A nanobody against bacterial acylphosphatase

A tryptophan on one strand of bacterial acylphosphatase offered a broad aromatic face at this site, beside valines and leucine and a scattering of acidic side chains. Structures and binding outcomes alike were computed from modelled interfaces, and none was measured.

Target sequence: MSNSFEDVEVKLERARLTLRILGQVQGVGFRFFIRKAVAGLPIDGWVRNEDDGTVSIVAEGPVEELNKLLEAVSEGPDEAEVDDVEVSWTSAFGDFEGFRVKLW

Starting nanobody: QVQLVESGGGLVQAGDSLRLSCAASGRTFSNPLDGWFRQALGKEREFVAVIRWSGGSTYYTDSVKGRFTISRDNAKNTVYLQMNSLKPEDTAVYYCARLLTSGTVNVRDERFYTYWGQGTQVTVSS

Predicted starting complex, target first:
Amino acid sequence: MSNSFEDVEVKLERARLTLRILGQVQGVGFRFFIRKAVAGLPIDGWVRNEDDGTVSIVAEGPVEELNKLLEAVSEGPDEAEVDDVEVSWTSAFGDFEGFRVKLW
Amino acid sequence: QVQLVESGGGLVQAGDSLRLSCAASGRTFSNPLDGWFRQALGKEREFVAVIRWSGGSTYYTDSVKGRFTISRDNAKNTVYLQMNSLKPEDTAVYYCARLLTSGTVNVRDERFYTYWGQGTQVTVSS
Repeated sequence: MSNSFEDVEVKLERARLTLRILGQVQGVGFRFFIRKAVAGLPIDGWVRNEDDGTVSIVAEGPVEELNKLLEAVSEGPDEAEVDDVEVSWTSAFGDFEGFRVKLW
Repeated sequence: QVQLVESGGGLVQAGDSLRLSCAASGRTFSNPLDGWFRQALGKEREFVAVIRWSGGSTYYTDSVKGRFTISRDNAKNTVYLQMNSLKPEDTAVYYCARLLTSGTVNVRDERFYTYWGQGTQVTVSS
């Protein structure tokens, strides 16, 4: 049996968090809820709606700050119904400038 | 929204066994990792063991291999830590924690764990 889930070297200071949010999550203010949740935090990246009805987030920053984002996503705005969140942690690779809501 | 509640701690003698439980409630993510950390008085919290809900892959810190077994009961949303051949150095507060990932991360790094229980004390006297 492989010990694969222990071996990814993620810098303790920064990581990439990739999220796919499933449920009744589009058309309920989710993307702007997320922008508010990350405001003032040292988190770069983006959030967008996907054609399959999900919401996607790619975020980079300190691991502790990214966990704050993950807690916020788990709750979502009042009008949302979050059924599941697919979560991936990887090394930070992107050259993001700030956090964007992708409208297009 | 996720709550983790540990139970099963207590005072035992060296060589005894003890089984800890971690009951999870609230929103369920599809395939989390659930694990145990422990913190002895005056020391930093350290990783003990972790199990993935789907497939049941496990990983243990070296000092507990062969003595501790982590397991899960998916129907009860509960993770267990069976602790055999307990030693005084196993004395600590034991915390259940949940790591949300579908990929590979350093499971020993407590900062990746999003949800934590309040802890249960295990005391092993000589």

Numbering is sequential along each chain, and all edits were in the binder. Initially, CDR1 residues R27, F29 and S30 met target V82, S74, V85 and D84. In CDR3, L100 lay against target L70 and V87, S102 paired with the V87 backbone, and V105 and F112 covered target W89. The best design at any stage is called the working design.

Round 1 combined T114Y and Y115W, and one would expect this variant to bind more weakly than the starting design. T114 had hydrogen-bonded to target N67 and rested against E71, while Y115 had hydrogen-bonded to target S74. Both side chains grew beside the target helix, and the variant could not be placed reliably.

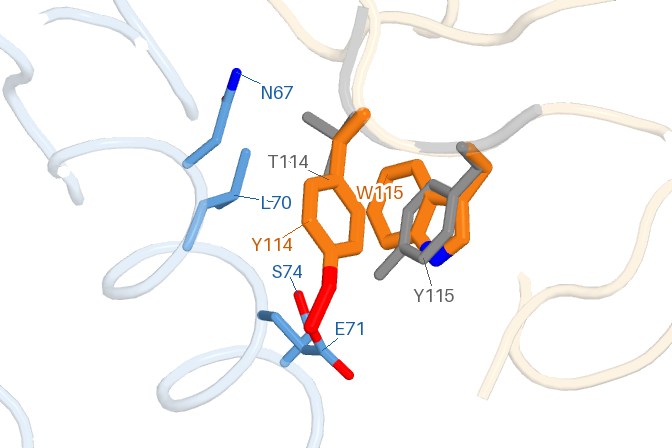
T114Y and Y115W near target N67, E71 and S74, with old side chains gray, new ones orange and target residues blue. Here and below, any dashes link polar atoms that lie close in one sampled model; only those that persist from model to model count as bonds in the text.

Round 2 tested T114Y alone, and predicted binding was worse than that of the working design. Again no dependable pose emerged. Threonine holds its hydroxyl close to the backbone, whereas tyrosine's lies beyond a bulky ring, probably too far out to keep the bond to target N67.

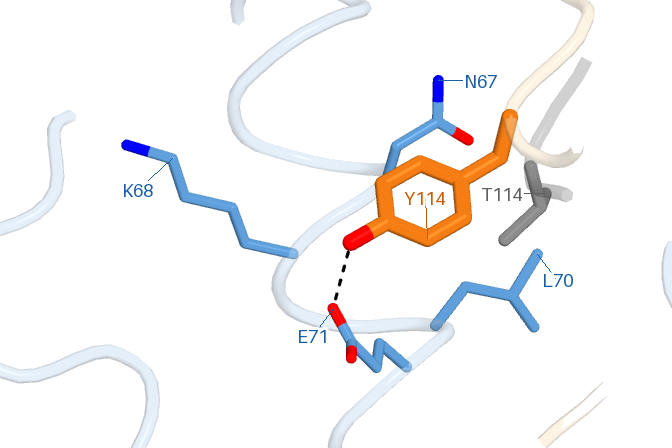
T114Y near target N67, L70 and E71.

Round 3 brought F29E, S30Y, L99S and T104D, whose predicted effect on binding was strongly negative. F29 had rested on target S74 and V85, and S30 had hydrogen-bonded to target D84. The new pose was uncertain, but trading a hydrophobic ring for a carboxylate near an acidic strand is a plausible cost.

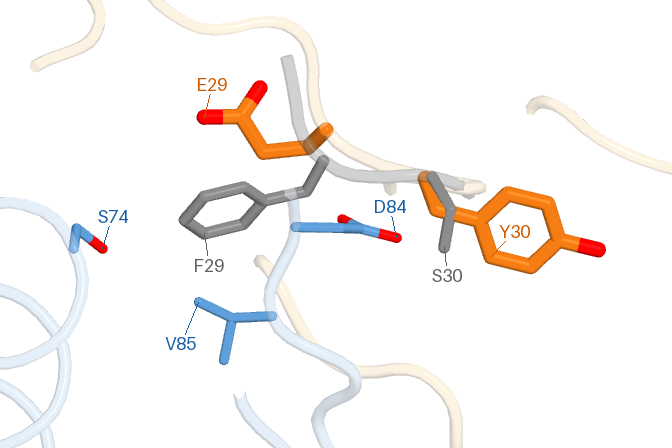
S30Y and F29E near target S74, D84 and V85, with the variant laid onto the earlier pose.

Round 4 paired N106A with F112W, and weaker binding would be expected. N106 had no lasting contact, while F112 lay against target V63 and W89. The larger indole may have fitted poorly there, although the pose was unreliable and neither edit was tested alone.

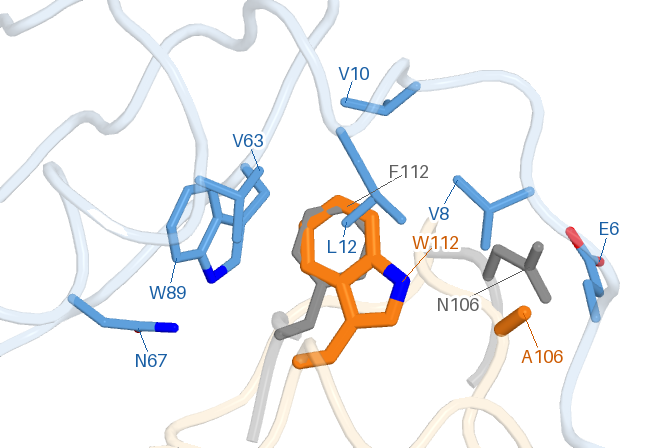
F112W and N106A near target V8, V63 and W89.

Round 5 introduced P32Y, T101S, V105P and F112Y, and modelled binding was better than the working design's. P105 kept the contact with target W89, and Y112 those with V63 and W89. Y32 stayed clear of the target and S101 only grazed it. The backbone hydrogen bond to target N67 passed from R111 to Y113. Proline may have stiffened the loop while preserving a nonpolar surface, but no edit can take individual credit. All four were carried forward.

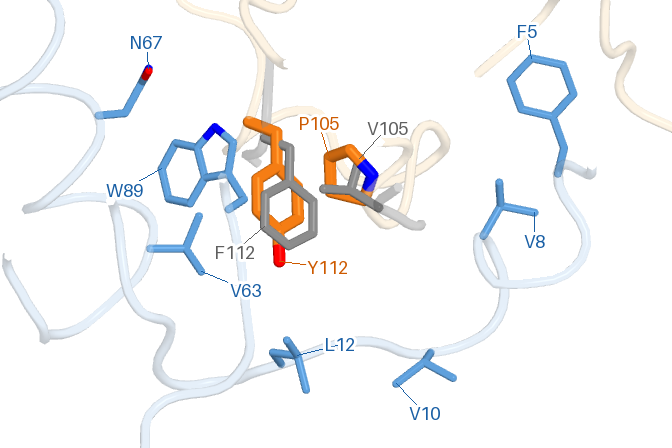
F112Y and V105P near target V63, N67 and W89.

Round 6 made T28G, L100N, S102T and T104I, with a large negative predicted effect. L100 had rested on target L70, and S102 had hydrogen-bonded to the target V87 backbone. No clear pose remained. A polar amide is a poor partner for leucine, and threonine's branch may have disturbed the backbone pairing.

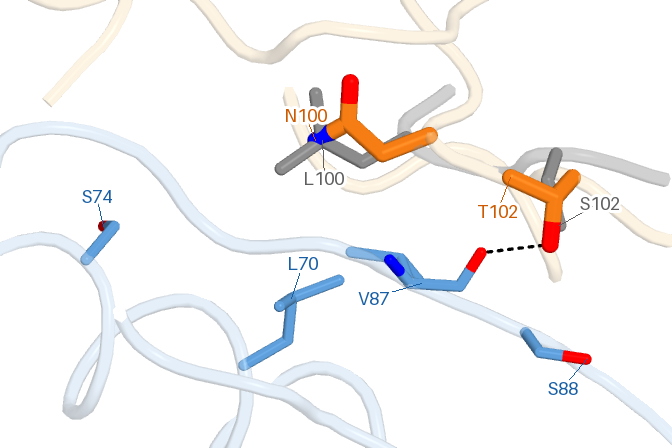
L100N and S102T near target L70 and V87.

Round 7 tested Y59F, which would be expected to bind about as tightly as the working design. Either ring lay against target F5, suggesting that the hydroxyl contributed little. A salt bridge appeared between binder R108 and target D7 without evident benefit, and the edit was not kept.

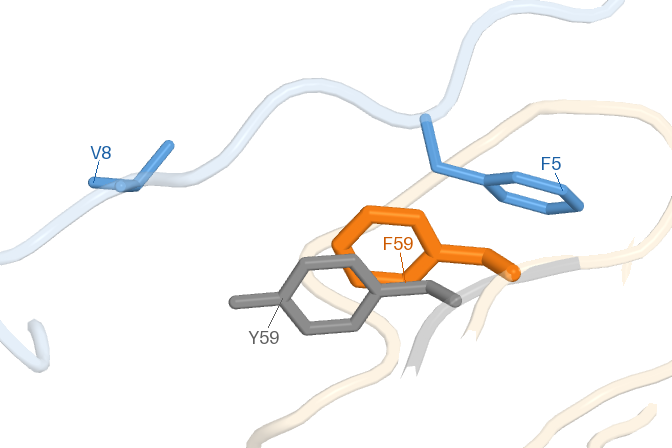
Y59F near target F5 and V8.

Round 8 joined N106L and V107P, and computed binding was worse. N106 had hydrogen-bonded to the target V8 backbone, which leucine's side chain cannot do, and P107 lost valine's contact with target F5. Binder S30 also lost its backbone bond to target D84. New contacts by F29 apparently did not compensate.

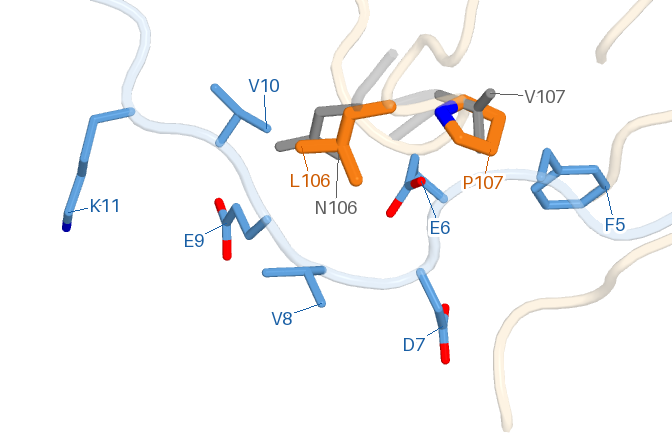
N106L and V107P near target F5 and V8.

Round 9 combined R111E and Y115F, with a negative predicted effect. R111 had hydrogen-bonded to the target L12 backbone and lain along V63 and E64. E111 kept V63 and gained a backbone bond to N67, but lost L12 and E64, while F115 only brushed the helix. Glutamate cannot donate to a backbone carbonyl and was probably unwelcome near E64.

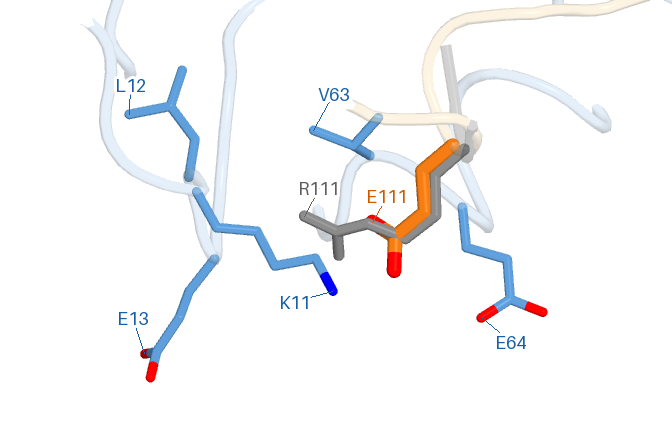
R111E near target L12, V63 and E64.

Round 10 tested G55D, and one would expect this variant to bind more tightly than the working design. Neither residue at this CDR2 position made lasting contact with the target. Binder R111 regained its backbone bond to target N67, but the contacts do not explain how. The edit was retained.

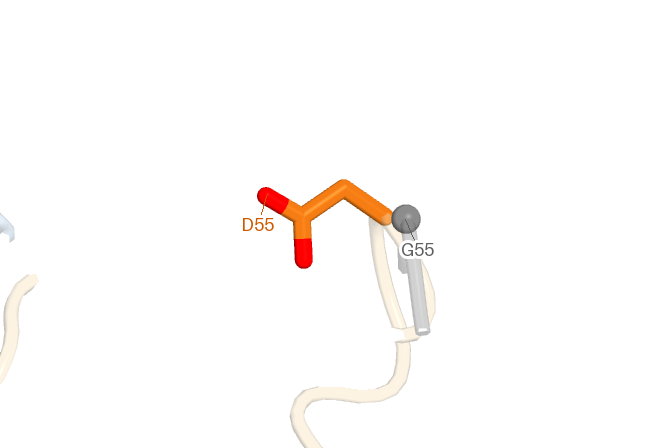
G55D, with no target residue close enough to be drawn.

Round 11 introduced S30F, L100Y, S101Y and R108H, and predicted binding was much worse. S30 had bonded to target D84, L100 had met target L70 and W89, and R108 had lain against target V8. Several new rings may have crowded the interface, though the modelled placement was too uncertain to tell.

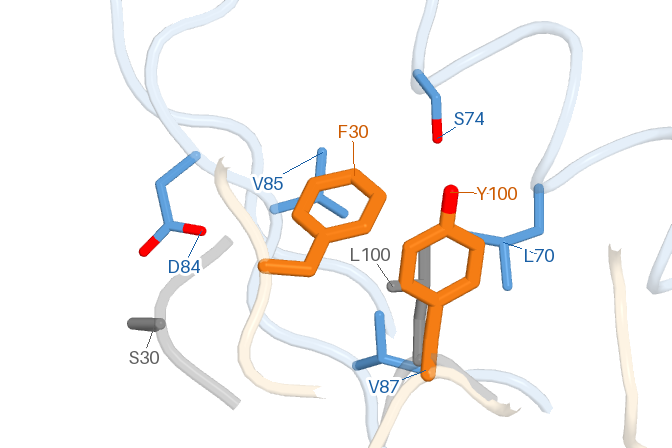
L100Y and S30F near target L70, D84 and V87.

Round 12 tested Y115S, and its computed effect was strongly negative. Y115 had by then only skimmed target S74, and serine made no lasting contact. Yet binder L100 and Y113 lost backbone bonds to target W89 and N67, and T104 left target F5. The ring may therefore have supported the shape of CDR3.

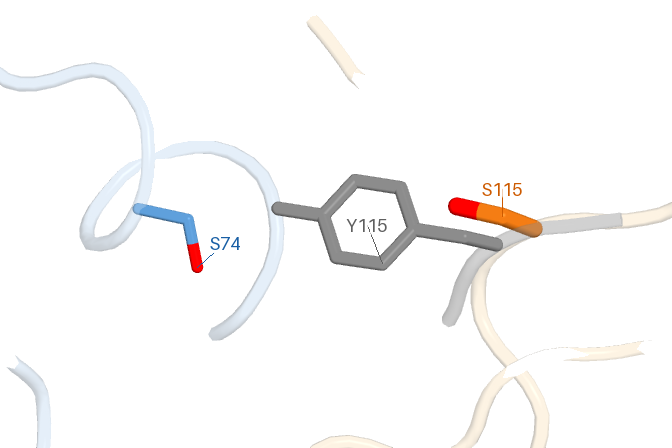
Y115S near target S74.

Round 13 made L33Y, S101T, R108S and Y112F, a variant expected to bind far more weakly. Y33 lost leucine's contact with target F5, and S108 lost arginine's with target V8. F112 still met target V63 and W89, but P105 left W89 and N106 lost its bond to V8. These scattered losses suggest a shifted loop.

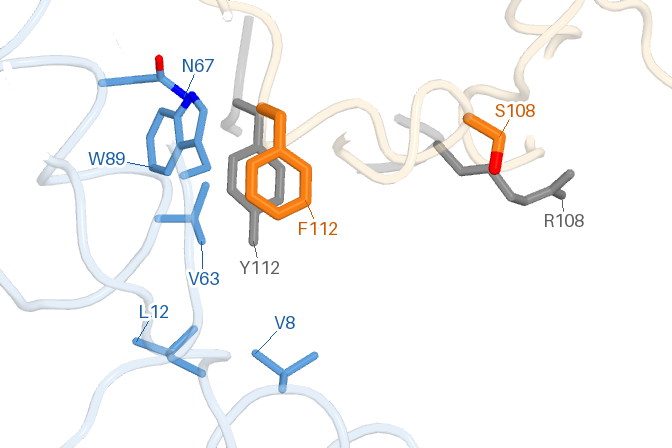
Y112F and R108S near target V8, V63 and W89.

Round 14 combined R27V, G103L, V107L and T114Y, and modelled binding was far worse. R27 had hydrogen-bonded to the backbone of target S74 and V82, which valine's side chain cannot do. T114Y had already been unfavorable alone. Without a trustworthy pose, the cost could not be apportioned.

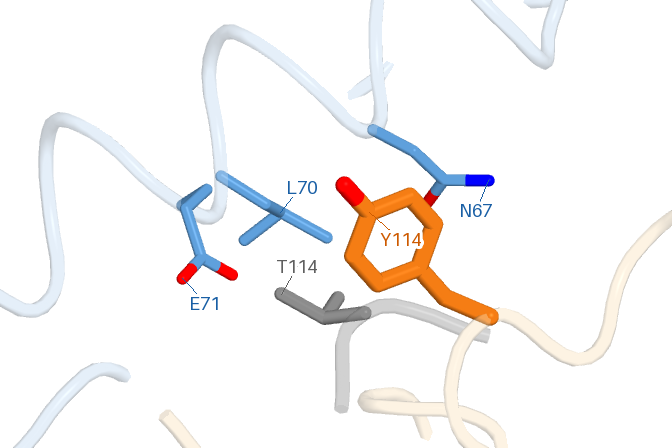
T114Y near target N67, L70 and E71.

Round 15 brought R52Q, L100G, G103F and Y112N, with a strongly negative predicted effect. The edits removed the leucine against target L70 and the ring against target V63 and W89. The variant found no settled position, plausibly because so much nonpolar surface was gone.

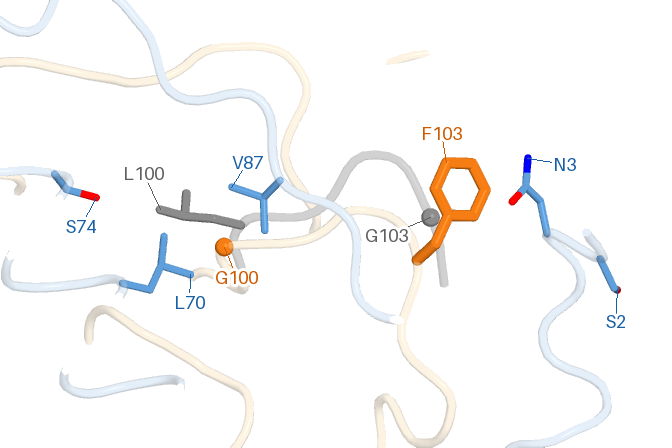
G103F and L100G near target L70 and V87, with the variant laid onto the earlier pose.

Round 16 paired S30R with Y112F, and one would expect weaker binding than the working design's. R30 formed a salt bridge with target D84, and F112 kept target V63 and W89. However, binder T104, N106 and R111 lost their respective links to target F5, V8 and N67. An attractive charge pair did not ensure a better interface.

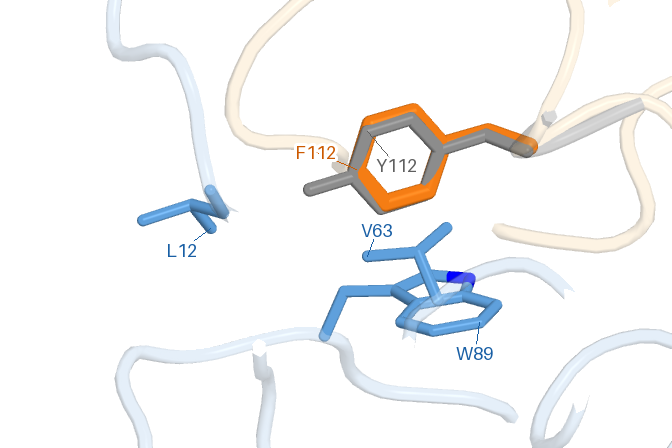
Y112F near target L12, V63 and W89.

Round 17 tested Y112H, and computed binding was much worse. Histidine still touched target V63 and W89, but the same links to F5, V8 and N67 disappeared. Its smaller, more polar ring probably filled this hydrophobic spot less well and held the loop less firmly.

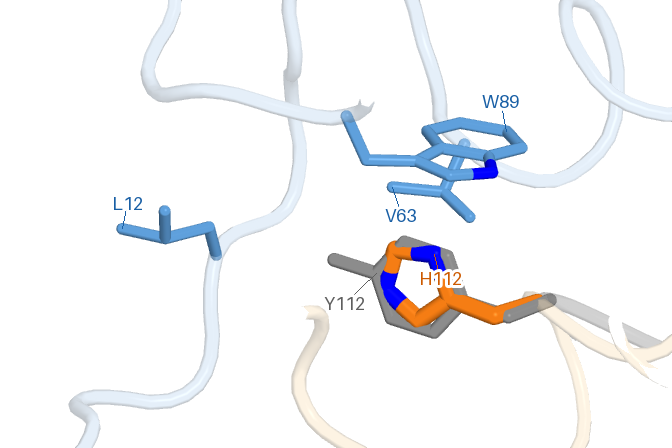
Y112H near target L12, V63 and W89.

Round 18 joined G103W and T104P, and the predicted effect was positive. Neither new residue kept a steady contact, although T104 had lain against target F5. Binder F29 gained target D83 and S101 settled against V87, while L33 left F5 and L100 and S102 lost backbone bonds to the target strand. The contacts do not readily explain the gain, which may reflect a reshaped loop. Both edits were kept.

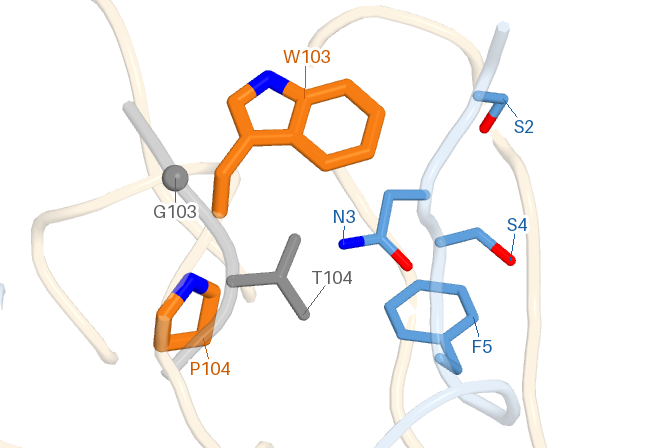
T104P and G103W near target N3, S4 and F5.

This last variant was the best overall, carrying P32Y, G55D, T101S, G103W, T104P, V105P and F112Y. It was predicted to bind far better than the starting nanobody, with moderate confidence in the interface.

Final sequence: QVQLVESGGGLVQAGDSLRLSCAASGRTFSNYLDGWFRQALGKEREFVAVIRWSDGSTYYTDSVKGRFTISRDNAKNTVYLQMNSLKPEDTAVYYCARLLSSWPPNVRDERYYTYWGQGTQVTVSS

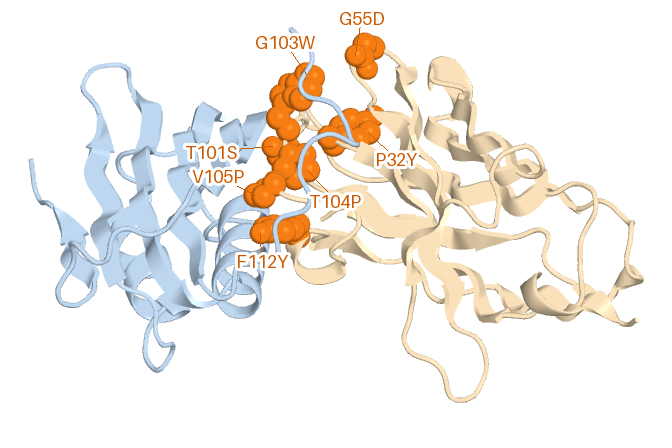
The final complex, with the target pale blue, the binder pale orange and changed side chains as orange spheres.

The predictions favor a binder that covers the target's hydrophobic patch: tyrosine at 112 against V63 and W89, proline at 105 against W89, and leucine at 100 against L70. Around it, they favor small, polar T114 at target N67, and R111 and R108 near target E64 and E9. In CDR1, R27, F29 and S30 supply a hydrogen-bond donor, a ring and a small hydroxyl along target V82 to V85. Several of these preferences rest only on grouped edits. The clearest things to avoid are tyrosine at 114, histidine at 112 and serine at 115, each unfavorable alone. Positions with little direct contact, such as 55 and 115, also mattered in the models and deserve care.